Interviewer: A tyrosine on one of the target's helices sits amid the site, with a methionine and a glutamate nearby. The target is an HTH luxR-type domain-containing protein from an unclassified Saccharothrix, possibly just one domain of it.

Target sequence: MIAETAGTGSHENAPEDAKSPALSQREEQVLRHVARGLTHGQIARILGISQHTVDTYIKRIRTKMTLGNKAELTRAALEYEAALT

The binder is a nanobody, numbered sequentially rather than by an antibody scheme.

Starting sequence: QVQLVEYGGGSVQAGGYLRLSCVASGSLSKFVILGWYRQAPGKERELVASIIGRTFTAYADSVKGRFTISRDNAKNTVYLQMNSLKPEDTAVYYCAAEEGGGDRREYWGQGTQVTVSS

Co-folded model of the target and the binder:
Amino acid sequence: MIAETAGTGSHENAPEDAKSPALSQREEQVLRHVARGLTHGQIARILGISQHTVDTYIKRIRTKMTLGNKAELTRAALEYEAALT
Amino acid sequence: QVQLVEYGGGSVQAGGYLRLSCVASGSLSKFVILGWYRQAPGKERELVASIIGRTFTAYADSVKGRFTISRDNAKNTVYLQMNSLKPEDTAVYYCAAEEGGGDRREYWGQGTQVTVSS
């Protein structure tokens, strides 16, 4: 059964992670896949979660990193990925 | 272990300026996110400015156009230039750094007080 991590409180990236200023492990995974050009559906499939849950992680990333739009999200994702490699 | 230490806080009148420095005890190159946060009494800590990767910077709406984050890798230092200061900028300012990847460690300074009087 596919488990959604958003709002469950019993899985990785519990609700308190959403309030943390640092990216959670799941948020970082999602951001890195954005940098690789994957669609939200492709990311969901890779991570074994729903696209709705991916959309929730994207919203959290945008809030935590103060990203106002998709273009900023993409640029931030590319910079993040480049810094890791 | 990396330690972060903030400098440059103090008191200034509205309209003034301050420059905060955050000196790291080691290389900044391992950090994927460098940032400044602030916390006013009775409020939650909020992101003020960040550098993501090498060049991408992001700012809270309340400080855009007034604050500038920058880094000097040779000195292992992150800066926050704060211009046109307002009383609502009064807070303890914290430097933070985050390693990416598997470790996902974050480091925080002890904070430096900024007080802006009207």

Designer: That tyrosine is the target's Tyr80. All structures and binding outcomes here are computed predictions, not measurements. Each trial mutates the binder and is compared with the parent sequence, the best design so far.

Interviewer: Val32 in CDR1 rests against the target's Tyr80, Ala83 and Leu84. What is the expected effect of Val32Tyr?

Designer: It is expected to diminish binding, and the variant has no reliable pose. An aromatic ring may be too large for this spot against the helix.

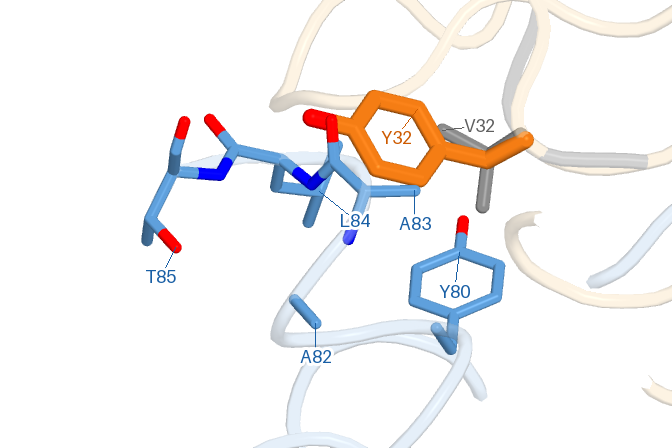
Val32Tyr laid onto the parent's pose near Tyr80, Ala83 and Leu84, with the old side chain gray, the new one orange and target residues blue. In every panel, a dashed line is a polar contact in that particular model; a bond that most other predictions lack is treated as absent in the text.

Interviewer: Its neighbor Ile33 also touches the target's Tyr80. Does Ile33Val reduce affinity?

Designer: No, it raises predicted affinity, and this becomes the parent sequence. Valine keeps the Tyr80 contact with one carbon fewer. It may fit more comfortably, though the contacts alone don't explain the gain.

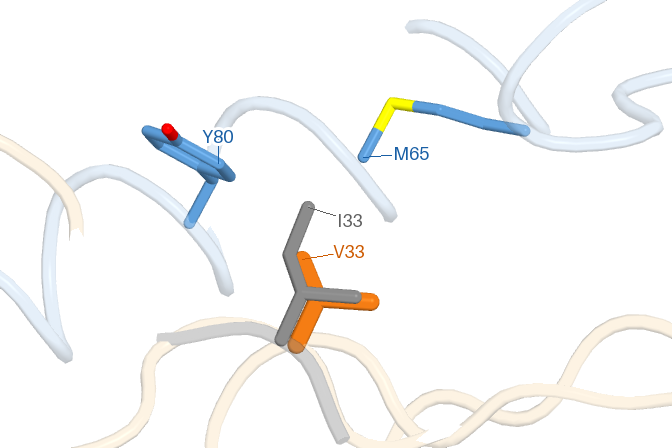
Ile33Val with the target's Met65 and Tyr80.

Interviewer: Ala58 in CDR2 grazes the target's Met65, Thr66 and Leu67. Does Ala58Asn strengthen or weaken the complex?

Designer: Neither, in the prediction, so alanine stays. Asparagine hydrogen-bonds to the backbone of Met65 and Thr66, but that perhaps only repays the cost of taking these polar groups out of water.

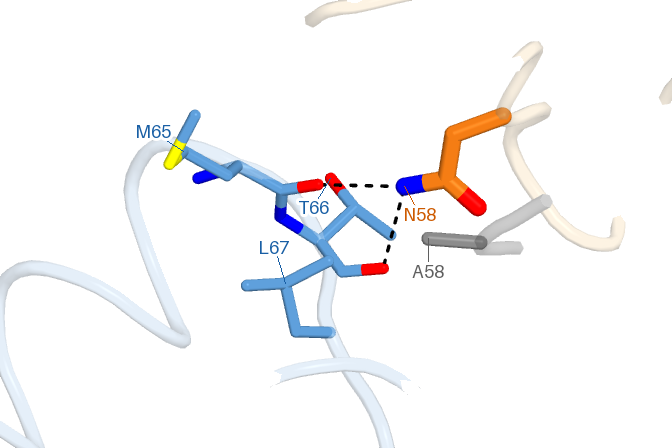
Ala58Asn with the target's Met65, Thr66 and Leu67.

Interviewer: Ser50, also in CDR2, just reaches the target's Met65. Does the Ser50Trp variant retain less affinity than the parent sequence?

Designer: Yes, it is predicted to retain far less, and its placement is uncertain. Tryptophan's double ring probably needs more room than serine leaves.

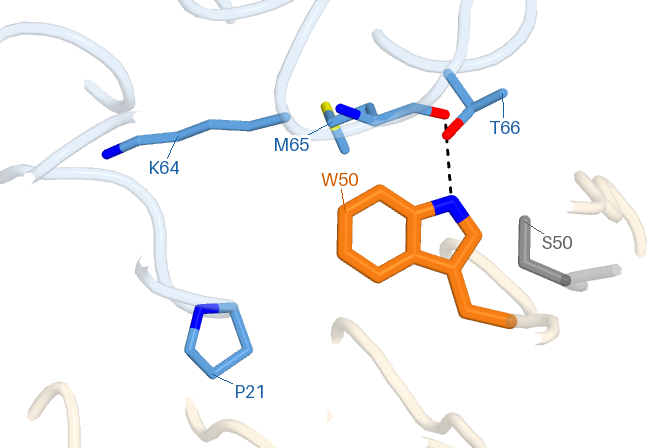
Ser50Trp with the target's Pro21, Lys64, Met65 and Thr66.

Interviewer: Ile52 in CDR2 nestles among the target's Met65, Ala76 and Tyr80. Would switching to Ile52Leu improve our hit?

Designer: No, it is a large predicted setback, with no trustworthy binding arrangement. Leucine is the same size and similarly hydrophobic but branches farther from the backbone, so shape likely matters here.

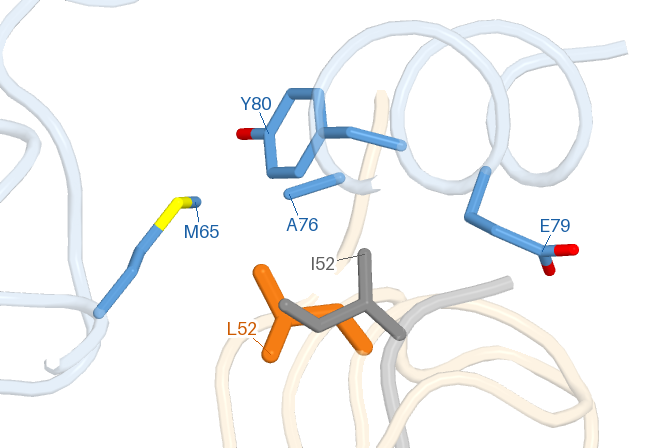
Ile52Leu with the target's Met65, Ala76, Glu79 and Tyr80.

Interviewer: Gly53, next along, lightly brushes the target's Glu79 and Ala83. Say we introduce Gly53Ser. Gain, loss or no real change?

Designer: A large predicted loss, and the variant can't be placed with confidence. Even a small side chain may crowd the helix, or the loop may need a bend that glycine makes most easily.

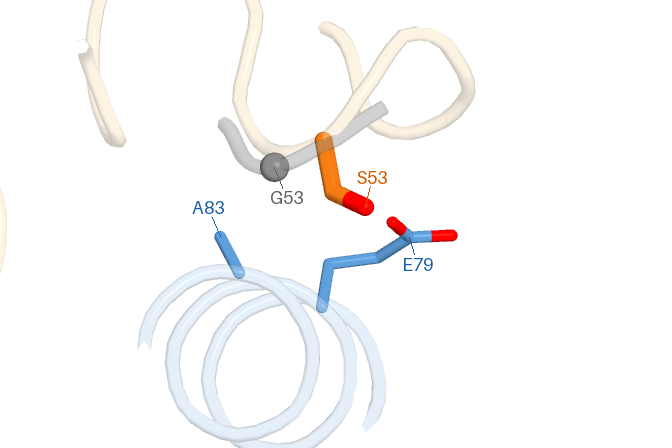
Gly53Ser laid onto the parent's pose, beside the target's Glu79 and Ala83.

Interviewer: Back to Ile52, against the target's Met65, Ala76 and Tyr80. What should we expect from Ile52Met?

Designer: It is expected to diminish binding sharply, again without a dependable pose. Neither flexible methionine nor leucine substitutes, which suggests the patch suits isoleucine's branch close to the backbone.

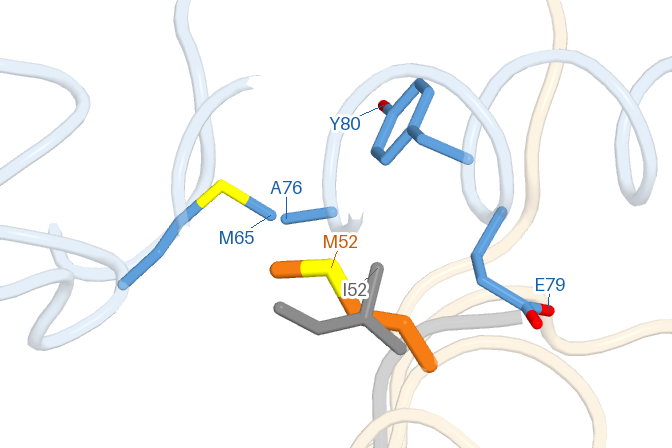
Ile52Met laid onto the parent's pose, among the target's Met65, Ala76, Glu79 and Tyr80.

Interviewer: Does Val32Met, replacing the valine that meets the target's Tyr80, Ala83 and Leu84, reduce affinity?

Designer: Yes, predicted affinity falls steeply, and no convincing pose emerges. Methionine and tyrosine both reach farther than valine, so this position probably needs something compact.

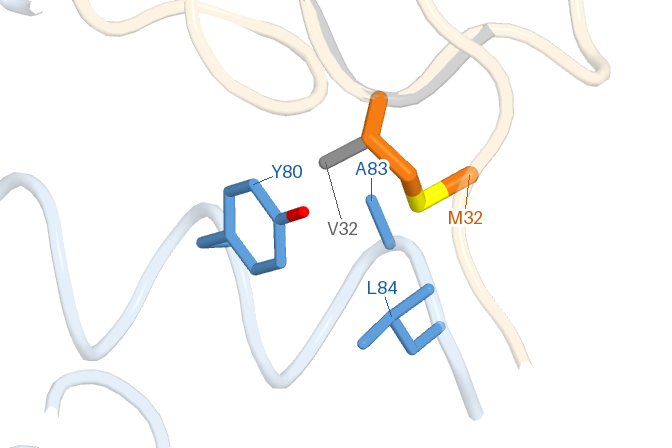
Val32Met laid onto the parent's pose, by the target's Tyr80, Ala83 and Leu84.

Interviewer: Gly100 in CDR3 skims the target's Glu28, Tyr80 and Leu84. Does Gly100Lys strengthen or weaken the complex?

Designer: It greatly weakens the modelled complex and leaves the pose in doubt. Lysine could in principle pair with Glu28, but its bulk or the loss of glycine's flexibility seems to matter more.

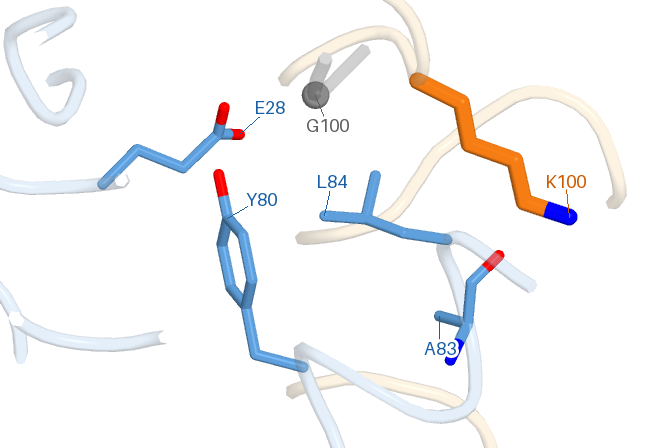
Gly100Lys laid onto the parent's pose, near the target's Glu28, Tyr80, Ala83 and Leu84.

Interviewer: Tyr59 in CDR2 has only a glancing contact with the target's Thr66. Does the Tyr59His variant hold less affinity?

Designer: No, it is predicted to hold about the same. Histidine touches Thr66 just as faintly, as might be expected at the rim of an interface.

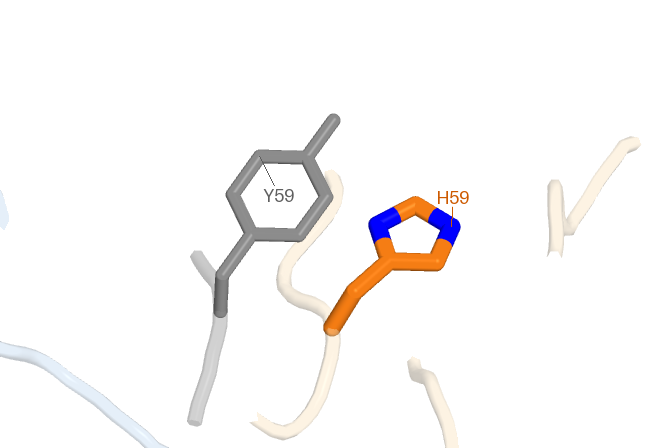
Tyr59His, with no target residue close enough to draw.

Interviewer: Would Tyr59Arg, at that same position by the target's Thr66, be an improvement?

Designer: No, it is predicted to be a lateral change, so tyrosine stays. Arginine still only brushes Thr66. The pose shifts and the binder's Glu106 gains a hydrogen bond to the target's Ser20, without any net benefit.

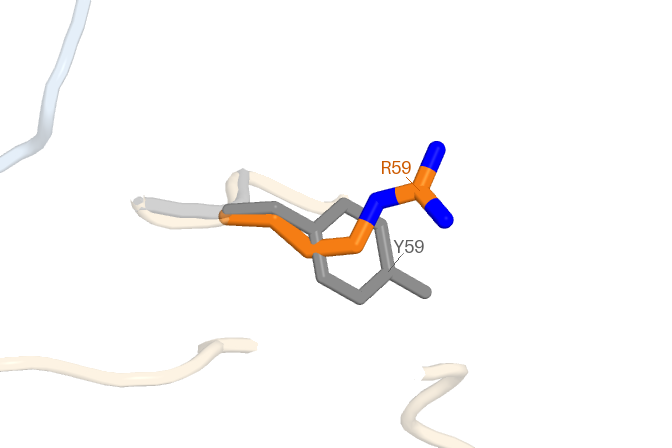
Tyr59Arg with the old binder laid onto the new pose and no target residue close enough to draw.

Interviewer: In the parent sequence, Glu98 of CDR3 lies against the target's Ala22 and hydrogen-bonds to the backbone of Leu23. Say we make Glu98Ala. Gain, loss or no real change?

Designer: A large predicted gain, and this is the new parent sequence. Alanine gives up the hydrogen bond but touches both Pro21 and Ala22. The binder's Val33 now reaches Pro21 too, and its framework Tyr37 meets the target's Lys19 and Ser20. Removing a long, charged side chain probably lets this target loop settle closer.

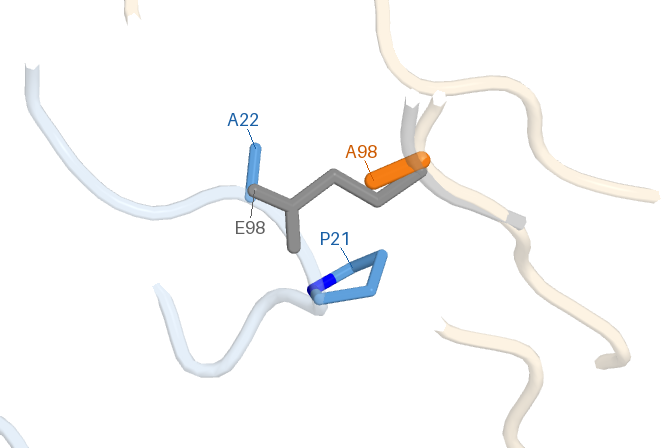
Glu98Ala with the old binder laid onto the new pose, beside the target's Pro21 and Ala22.

Interviewer: Phe56 in CDR2 lies across the target's Leu67, Glu72, Arg75, Ala76 and Glu79. What is the expected effect of Phe56Tyr?

Designer: It is expected to have essentially no effect, and isn't kept. The ring touches the same residues, so the hydroxyl appears tolerated but unneeded. Elsewhere, the binder's Arg45 gains a hydrogen bond to the target's Lys19 backbone.

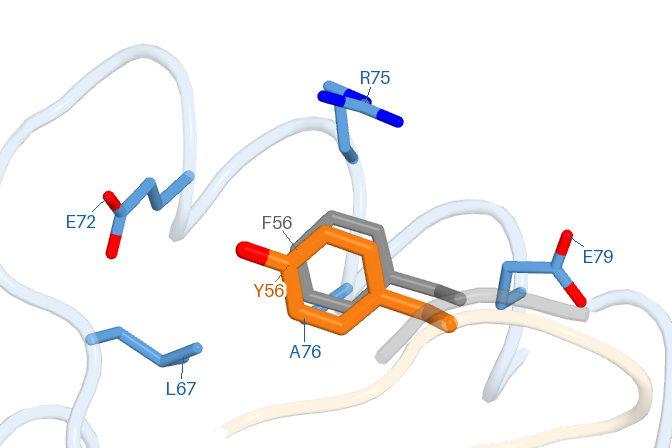
Phe56Tyr with the target's Leu67, Glu72, Arg75, Ala76 and Glu79.

Interviewer: Ala96 in CDR3 sits against the target's Pro21. Does Ala96Ile reduce affinity?

Designer: Yes, it reduces predicted affinity. Isoleucine still touches Pro21, but the pose shifts and the binder's Val33 loses both Pro21 and Tyr80. Its Tyr37 stops resting on Ser20, though it gains a hydrogen bond to the Lys19 backbone. The extra bulk likely wedges the surfaces apart.

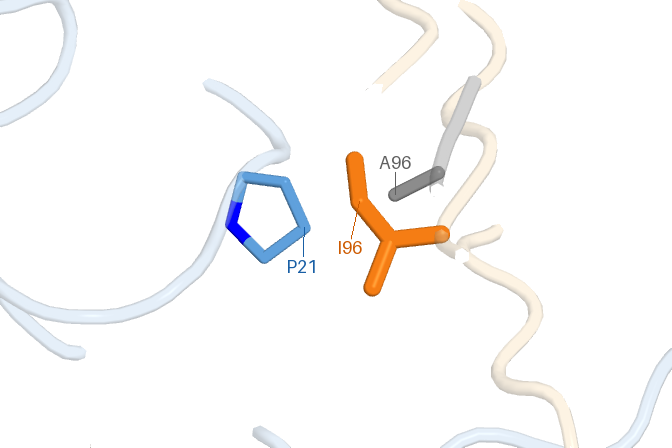
Ala96Ile with the target's Pro21.

Interviewer: Thr55 in CDR2 hydrogen-bonds to the target's Glu79 through both backbone and side chain. Does Thr55Ser strengthen or weaken the complex?

Designer: It is predicted to do neither, so threonine stays. Serine preserves that bonding, which suggests threonine's methyl group contributes little.

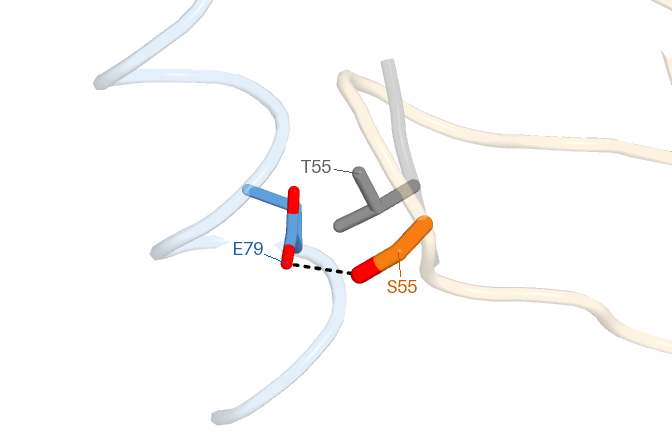
Thr55Ser with the target's Glu79.

Interviewer: Arg105 in CDR3 has no lasting contact with the target. Does the Arg105Lys variant retain less affinity?

Designer: No, its predicted affinity is about the same, and the parent sequence stands. Lysine keeps the charge and likewise finds no steady partner. The binder's Val32 loses touch with the target's Leu84, at no evident cost.

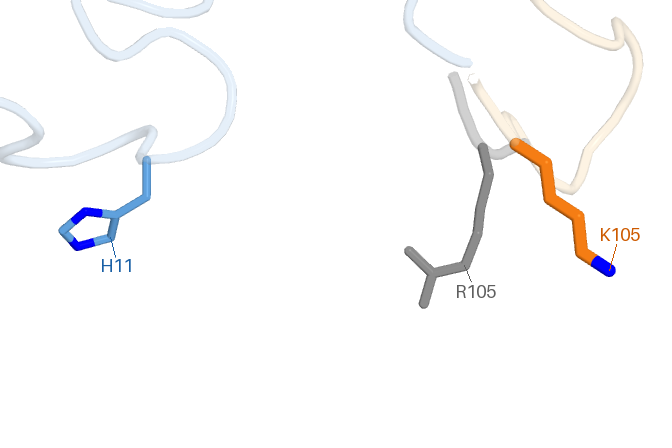
Arg105Lys with the target's His11.

Interviewer: Which design comes out best overall?

Designer: The one carrying Ile33Val and Glu98Ala. It is predicted to bind far better than the start, with a confidently modelled interface.

Final sequence: QVQLVEYGGGSVQAGGYLRLSCVASGSLSKFVVLGWYRQAPGKERELVASIIGRTFTAYADSVKGRFTISRDNAKNTVYLQMNSLKPEDTAVYYCAAAEGGGDRREYWGQGTQVTVSS

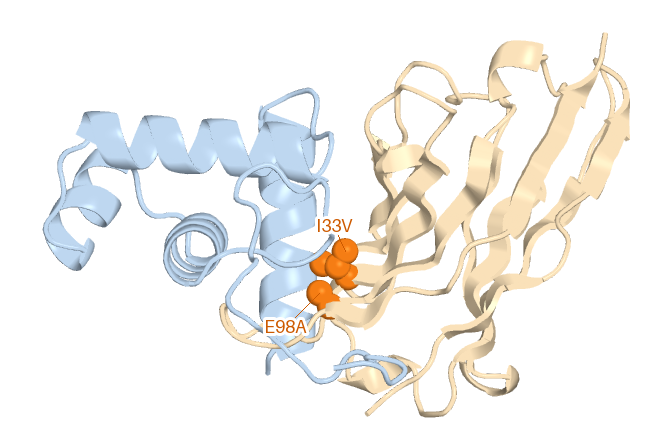
The final complex, with the target pale blue, the binder pale orange and the side chains that differ from the start as orange spheres.

Interviewer: What does this target want from a binder?

Designer: On the helical face, the predictions favor closely fitted hydrophobic side chains: the binder's Val32 and Val33 against the target's Tyr80, Ile52 among Met65, Ala76 and Tyr80, and an aromatic ring at 56. The target's Glu79 takes hydrogen bonds from the backbone of binder residues 54 and 55 and from a hydroxyl at 55, while its Glu28 bonds to the backbone of Gly101 and Gly102.

Around the target's Pro21, they favor small alanines at binder positions 96 and 98, alongside Tyr37, Glu106 and Trp108. Positions 58, 59 and 105 tolerate the mutations tried without benefiting. The predictions argue against adding bulk at 32, 50 or 96, reshaping Ile52, replacing Gly53 or Gly100, and keeping glutamate at 98, even though it offers a hydrogen bond.